The binder covers a largely nonpolar surface of thermostable hemolysin, where two helices present leucine, alanine and proline side chains, bordered by arginines and by a loop and strand from early in the chain.

Target sequence: MLMARLPHESETAAPPTVLTSHGVDDPRRGEVEHFIRDVFARHYGAEVRHFAPTLVTLRDGGEIIAAAGYRSAAESPLFLERYLSSPVERLLASDDGIAPRRDGIVEVGHLAAGRAGAGRRLIALMGPHLAARDFTWVVGTLTSELRHLFLRLGVTPLALGTADPLALGEDGAQWGSYYEHRPVVLAGHLRQALRRLARELRQAGGDAR

Starting binder, 66 residues: LAEVLAEMFKSGFMTQETAFQIMQNSPKLFKEFLKELKKKGVDLDSPDVKKMKKKFKKLYPDFKED

Backbone model:
Amino acid sequence: MLMARLPHESETAAPPTVLTSHGVDDPRRGEVEHFIRDVFARHYGAEVRHFAPTLVTLRDGGEIIAAAGYRSAAESPLFLERYLSSPVERLLASDDGIAPRRDGIVEVGHLAAGRAGAGRRLIALMGPHLAARDFTWVVGTLTSELRHLFLRLGVTPLALGTADPLALGEDGAQWGSYYEHRPVVLAGHLRQALRRLARELRQAGGDAR
Amino acid sequence: LAEVLAEMFKSGFMTQETAFQIMQNSPKLFKEFLKELKKKGVDLDSPDVKKMKKKFKKLYPDFKED
Repeated sequence: MLMARLPHESETAAPPTVLTSHGVDDPRRGEVEHFIRDVFARHYGAEVRHFAPTLVTLRDGGEIIAAAGYRSAAESPLFLERYLSSPVERLLASDDGIAPRRDGIVEVGHLAAGRAGAGRRLIALMGPHLAARDFTWVVGTLTSELRHLFLRLGVTPLALGTADPLALGEDGAQWGSYYEHRPVVLAGHLRQALRRLARELRQAGGDAR
Repeated sequence: LAEVLAEMFKSGFMTQETAFQIMQNSPKLFKEFLKELKKKGVDLDSPDVKKMKKKFKKLYPDFKED
């Protein structure tokens, strides 16, 4: 799994990259699915058979350099809920028992990058993208490599459980070596992530790097 | 949210096309974004900002910057 960095990773201004969204009926969706499938097959020997209803890409000159998918918890059970003992919102309930609404919870998955730094850039853009769509909680199944990245960004995720391949039954085998990377189901509050991102951007802008 | 988007746009991390894609469903967010850009000293008549305003006016004919 490729990792992303915040915008001060390079001494040059970022190349003009474009975030695009692709629903299930988008004529360009097959291109995105192909990219994700190729990355997962190459990296894990995994076969991705099912995709989230919304795929997002980061493109440079039309070339996909990173992609991810997301699914609102309001529309259907989340894929990662197969690993959990309770619906995701119950695990996110505050100390006073108030659970967030499912329409504020989004699952992010299928993170794939074909270029160094592209995954981190996509993650940074996905925060504002999802916040603009009124999501407040981001949940995902993160490998140990991705968990280290999020901790370095100052996001303190809540661990909701381990991603046990046995929870998938026969479908677990199609993921190849993915589970050797010890994925964990994590949740992050989007406002906290955005505050950290804003702080990093002000610091990087001040350095002019 | 608007402050983060303004920082990302000002720093060159995000193109006007990406900023529009993120904000396109919320004229309120775009207004707040423009206010944040002005606070940060960005010229609201620059070509990229004009392009975004034009796209928003097309989607929302009653749009006002405030």

Every structure and outcome here comes from computation, not from an assay.

The binder's first helix lies against target Pro128 and the stretch from Leu194 to Arg202. In the following loop, binder Phe13 rests on target Arg121, Ala124 and Leu125. The second helix hydrogen-bonds to the target backbone at Thr17 and Leu19, and the third reaches target Ala132. Each step is compared with the parent sequence, the best design up to that point.

Step 1 combines L1Y, V4R and F13Y, and predicted binding suffers greatly. In the parent, binder Leu1 covers target Pro128, Ala131 and Ala132, while binder Val4 meets target Leu194 and Ala198. The variant cannot be placed reliably on the target. Adding bulk and polarity at three nonpolar contacts plausibly spoils the fit, though the effects cannot be separated.

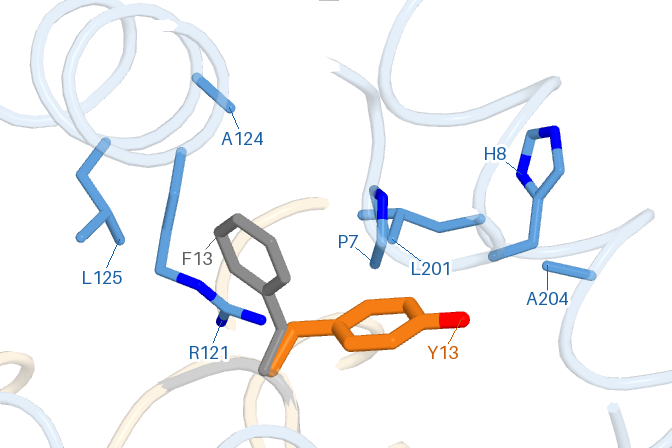
F13Y, laid onto the parent's pose near target Arg121, Ala124 and Leu125, with the old side chain gray, the new one orange and target residues blue. Dashes in these pictures mark polar contacts in a single prediction; the discussion ignores those that don't recur across predictions.

The predicted effect of step 2, Q21E, is stronger binding. Binder Gln21, in the second helix, makes only a backbone hydrogen bond to target Arg133. Glutamate keeps it, settles against target Leu19 and Thr20, and hydrogen-bonds to both the backbone and side chain of target Ser21. A carboxylate is a good acceptor, which probably explains the gain. This variant becomes the parent sequence.

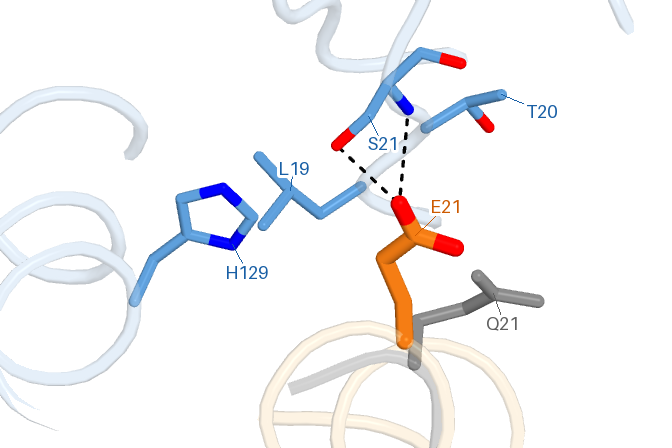
Q21E beside target Leu19, Thr20 and Ser21.

Checked in silico, step 3, with F13D, E21Y and I22V, looks like a major downgrade. No dependable pose emerges. The substitutions remove the aromatic ring at binder position 13, replace the carboxylate that bonds to target Ser21, and shorten the side chain lying on target Pro128 and His129. Any of these could be responsible.

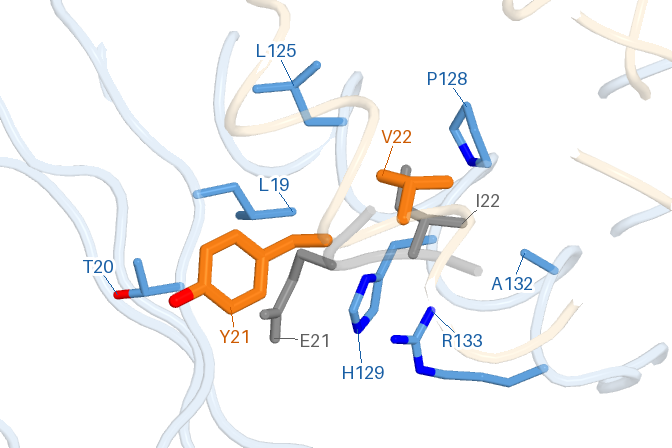
E21Y and I22V near target Leu19, Pro128, His129 and Arg133.

With L1F, V4S and F13H in step 4, modelled binding falls sharply, and the binder's position is again uncertain. Serine offers target Leu194 less nonpolar surface than valine does. Histidine, although aromatic, is more polar than phenylalanine and may be a poor partner for target Leu125 and Leu201.

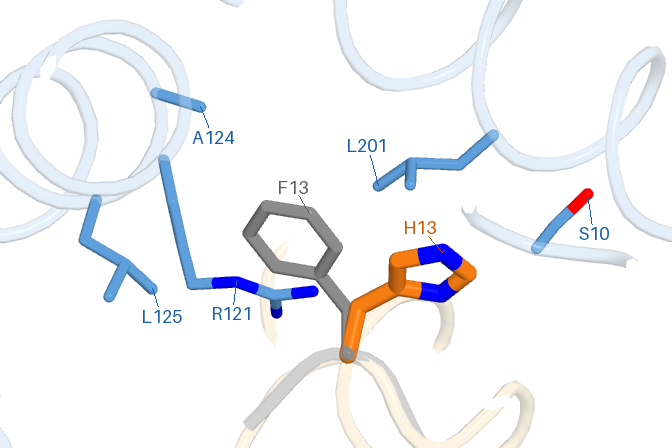
F13H, overlaid on the parent's pose among target Arg121, Ala124, Leu125 and Leu201.

The expected effect of step 5, comprising L1N, G12T and F13D, is much weaker binding. No reliable complex is obtained. Two hydrophobic binder contacts become polar or charged. Binder Gly12 has no steady contact to lose, but threonine could restrict the loop that carries position 13.

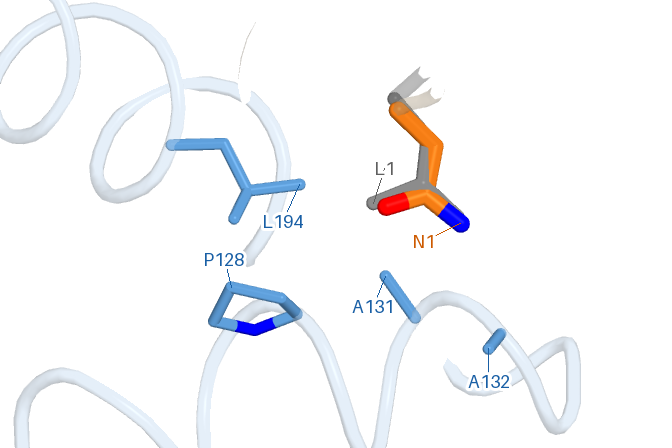
L1N, overlaid on the parent's pose near target Pro128, Ala131 and Ala132.

In computation, step 6, with M8L, E21Q and N25Q, appears to give a far poorer binder. Binder Met8 reaches target Pro128, Leu197 and Leu201, whereas leucine here retains only Leu201. Binder Gln21 still bonds to the side chain of target Ser21 but loses the bond to its backbone and the contacts with target Leu19 and Thr20. Binder Glu17 also leaves target Val18, while position 25 only grazes target Arg133 before and after. Thinner contact in two regions may explain why this particular combination fares badly.

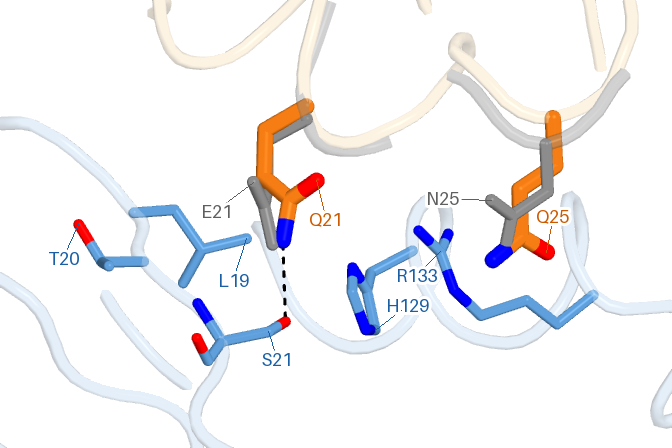
E21Q and N25Q with target Leu19, Ser21 and Arg133.

As for E3P, F13D and N25Q in step 7, predicted binding drops steeply. Binder Glu3 loses its salt bridge to target Arg202, and proline may also disturb the first helix. Binder Asp13 keeps the backbone hydrogen bond to target Arg121 but none of the ring's packing, suggesting that this bond alone is insufficient. Closer contact between binder Gln25 and target Arg133 does not compensate.

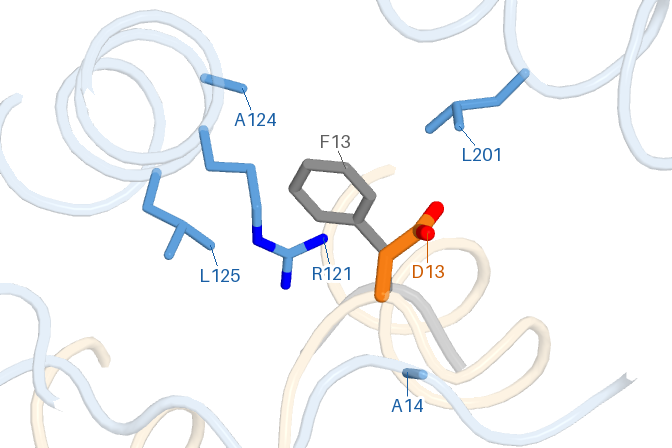
F13D near target Arg121, Ala124, Leu125 and Leu201.

The computed effect of T18S, K39E and K64D in step 8 is that binding stays about the same. Binder Ser18 preserves threonine's hydrogen bonds to the backbone of target Thr17 and Leu19, but gives up packing against target Leu19 and Leu125. Elsewhere, binder Thr15 gains a bond to the backbone of target Thr17, and binder Phe13 loses its bond to target Arg121. These changes may offset one another, and neither charge reversal is in steady contact with the target. The parent sequence is retained.

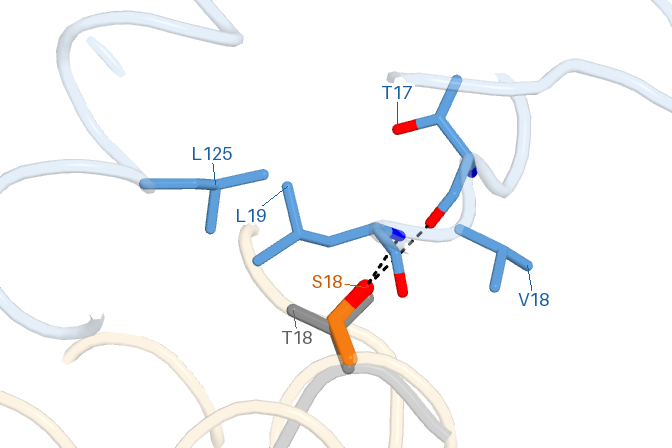
T18S beside target Thr17, Leu19 and Leu125.

Checked in silico, V4S, E17I and T18Y in step 9 look like a large step down, leaving no trustworthy pose. Tyrosine is probably too large to reproduce threonine's close bonds to the target backbone. The other substitutions alter side chains that touch target Leu194 and Val18, so the cause remains open.

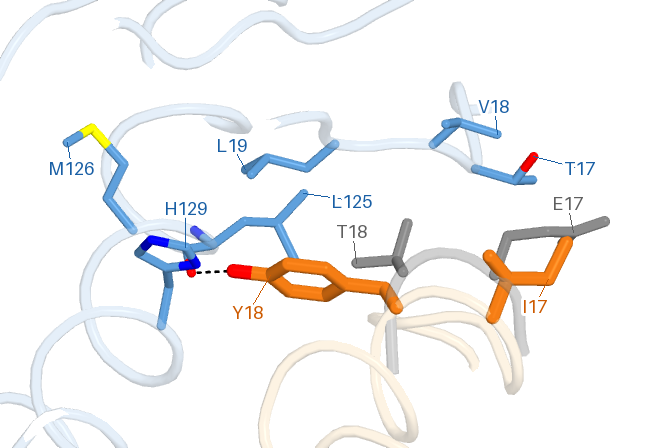
T18Y and E17I near target Thr17, Val18, Leu19 and Leu125.

With S11D, E17D and E21D in step 10, computed binding suffers heavily, and the binder cannot be positioned with confidence. Binder Ser11 only brushes target Leu201 in the parent. The two shortened acidic side chains keep their charge, but may no longer reach target Val18 and Ser21.

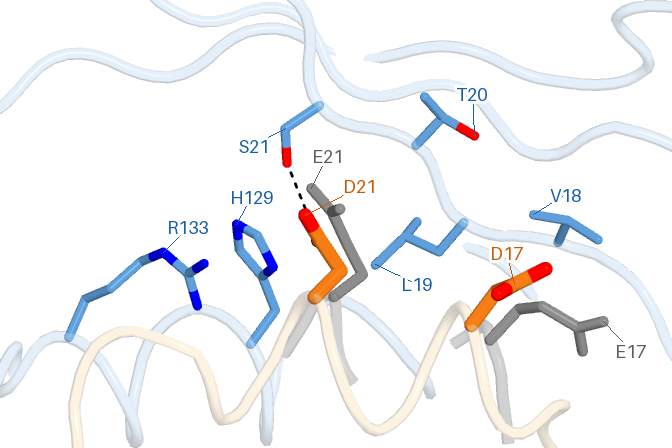
E21D and E17D with target Val18, Leu19, Thr20 and Ser21.

The expected result of step 11, which introduces L1K, E21P and L29Y, is far weaker binding. No pose is convincing. Proline cannot make glutamate's side-chain hydrogen bonds and may distort the second helix, while both binder leucines touching target Ala132 give way to larger, more polar residues.

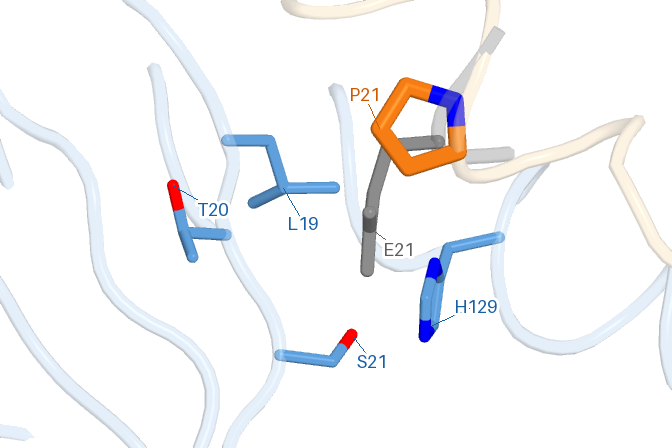
E21P, overlaid on the parent's pose beside target Leu19, Thr20 and Ser21.

Modelled alone in step 12, L29F looks like a severe downgrade. Both leucine and phenylalanine, in the binder's third helix, touch target Ala132, so the contacts do not explain the loss. The rigid ring may fit poorly at the interface or against the binder's own helices.

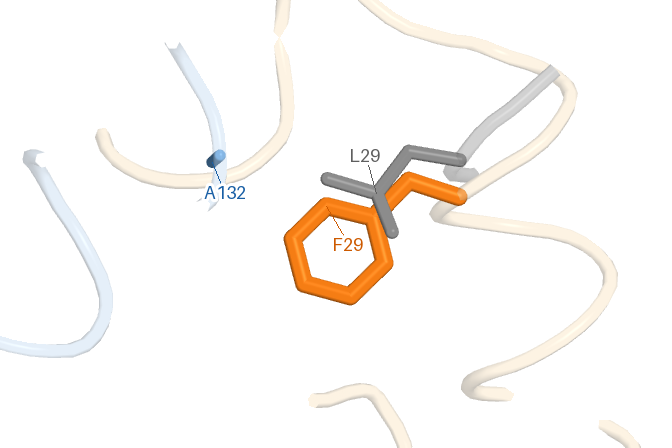
L29F next to target Ala132.

As for L1V, S11K and T15S in step 13, predicted binding improves. Binder Lys11 hydrogen-bonds to the backbone of target Leu201, which serine scarcely reached. Binder Val1 keeps only the contact with target Ala131, binder Ser15 trades target Pro16 for glancing contacts with Thr17 and Val18, and binder Met8 leaves target Pro128. Lysine's reach may outweigh the lost packing, but no variant isolates it. All three substitutions enter the parent sequence.

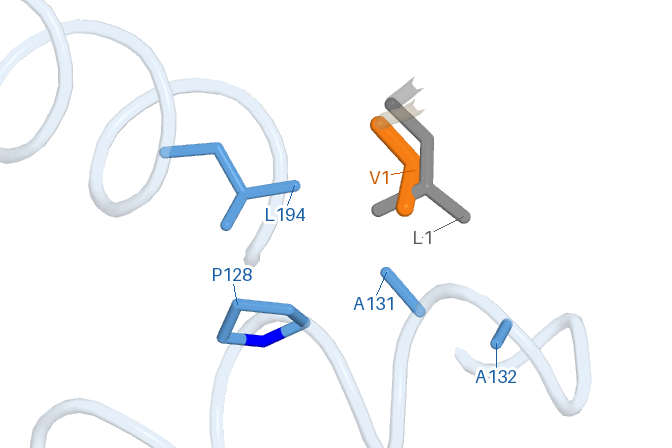
L1V near target Pro128, Ala131 and Ala132.

The predicted effect of V4N, S15T and E17K in step 14 is much weaker binding, with no reliable pose. S15T merely restores an earlier residue, so suspicion falls on the others. Asparagine puts an amide where binder Val4 meets target Leu194 and Leu197, and lysine reverses the charge beside target Val18.

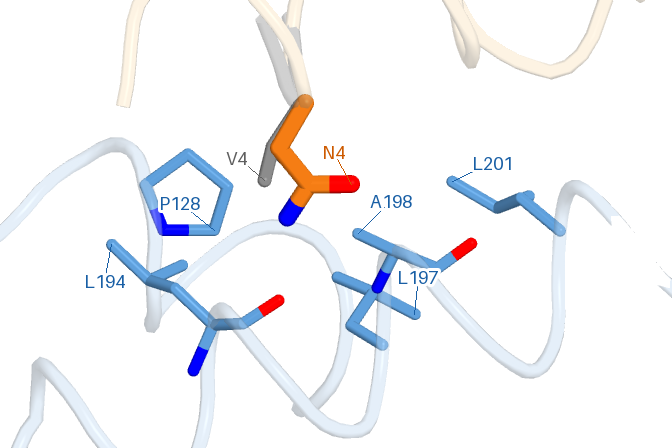
V4N, overlaid on the parent's pose near target Leu194, Leu197 and Ala198.

Checked in silico, M8L, T18Q and E21Q in step 15 look like an upgrade. The pose shifts. Binder Gln18 gives up target Leu19, keeps the contacts with Leu125 and the Thr17 backbone, and adds hydrogen bonds to the side chains of target Thr17 and Arg121. Binder position 8 moves from target Leu201 to Leu197 and Ala198, while binder Gln21 retains only its packing against target Leu19. Binder Lys11 now bonds to the backbone of target Ala198, and binder Phe13 reaches target Leu197. In exchange, binder Glu3, Glu7 and Met14 lose contact with target Arg202, Leu201 and Leu125, respectively. M8L and E21Q also appeared in step 6, so their value seems to depend on context, perhaps on an arrangement supported by the longer Gln18. All three are kept.

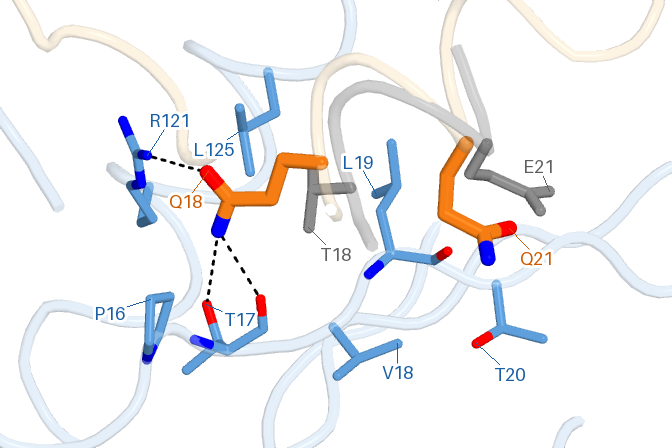
T18Q and E21Q with target Thr17, Leu19, Arg121 and Leu125.

The design from step 15 is the best overall, with a confidently modelled interface and far better predicted binding than the start. It carries L1V, M8L, S11K, T15S and T18Q, with position 21 back at glutamine.

Final sequence: VAEVLAELFKKGFMSQEQAFQIMQNSPKLFKEFLKELKKKGVDLDSPDVKKMKKKFKKLYPDFKED

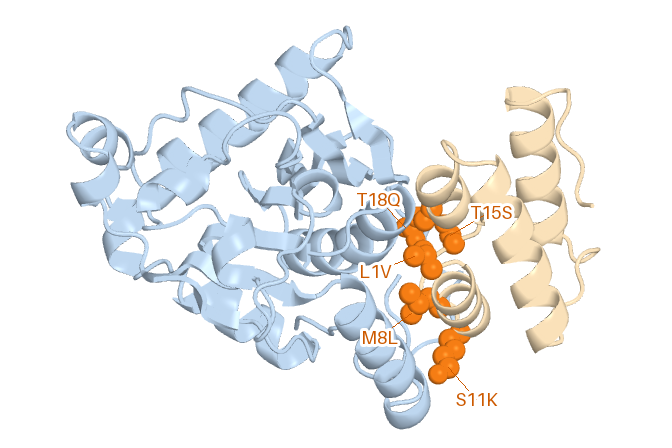
The final complex, with the target pale blue, the binder pale orange and side chains that differ from the start as orange spheres.

Against this target, the predictions favor a hydrophobic face edged with hydrogen bonds. Binder positions 4, 5, 8 and 22 suit aliphatic side chains, which cover target Pro128, His129, Leu194, Leu197 and Ala198. Binder Phe13 supplies a nonpolar ring against target Ala124, Leu197 and Leu201. At the edges, long polar side chains appear useful: binder Lys11 reaches the backbone of a target helix, and binder Gln18 links target Thr17 and Arg121. Glutamate at binder position 21 helps in the earlier pose but is absent from the final one.

The clearest substitution to avoid is phenylalanine for binder Leu29. The predictions also disfavor every variant that replaces binder Phe13 or Glu17, makes position 4 polar, or puts tyrosine, aspartate or proline at position 21, although each of those changes is seen only in combination with others.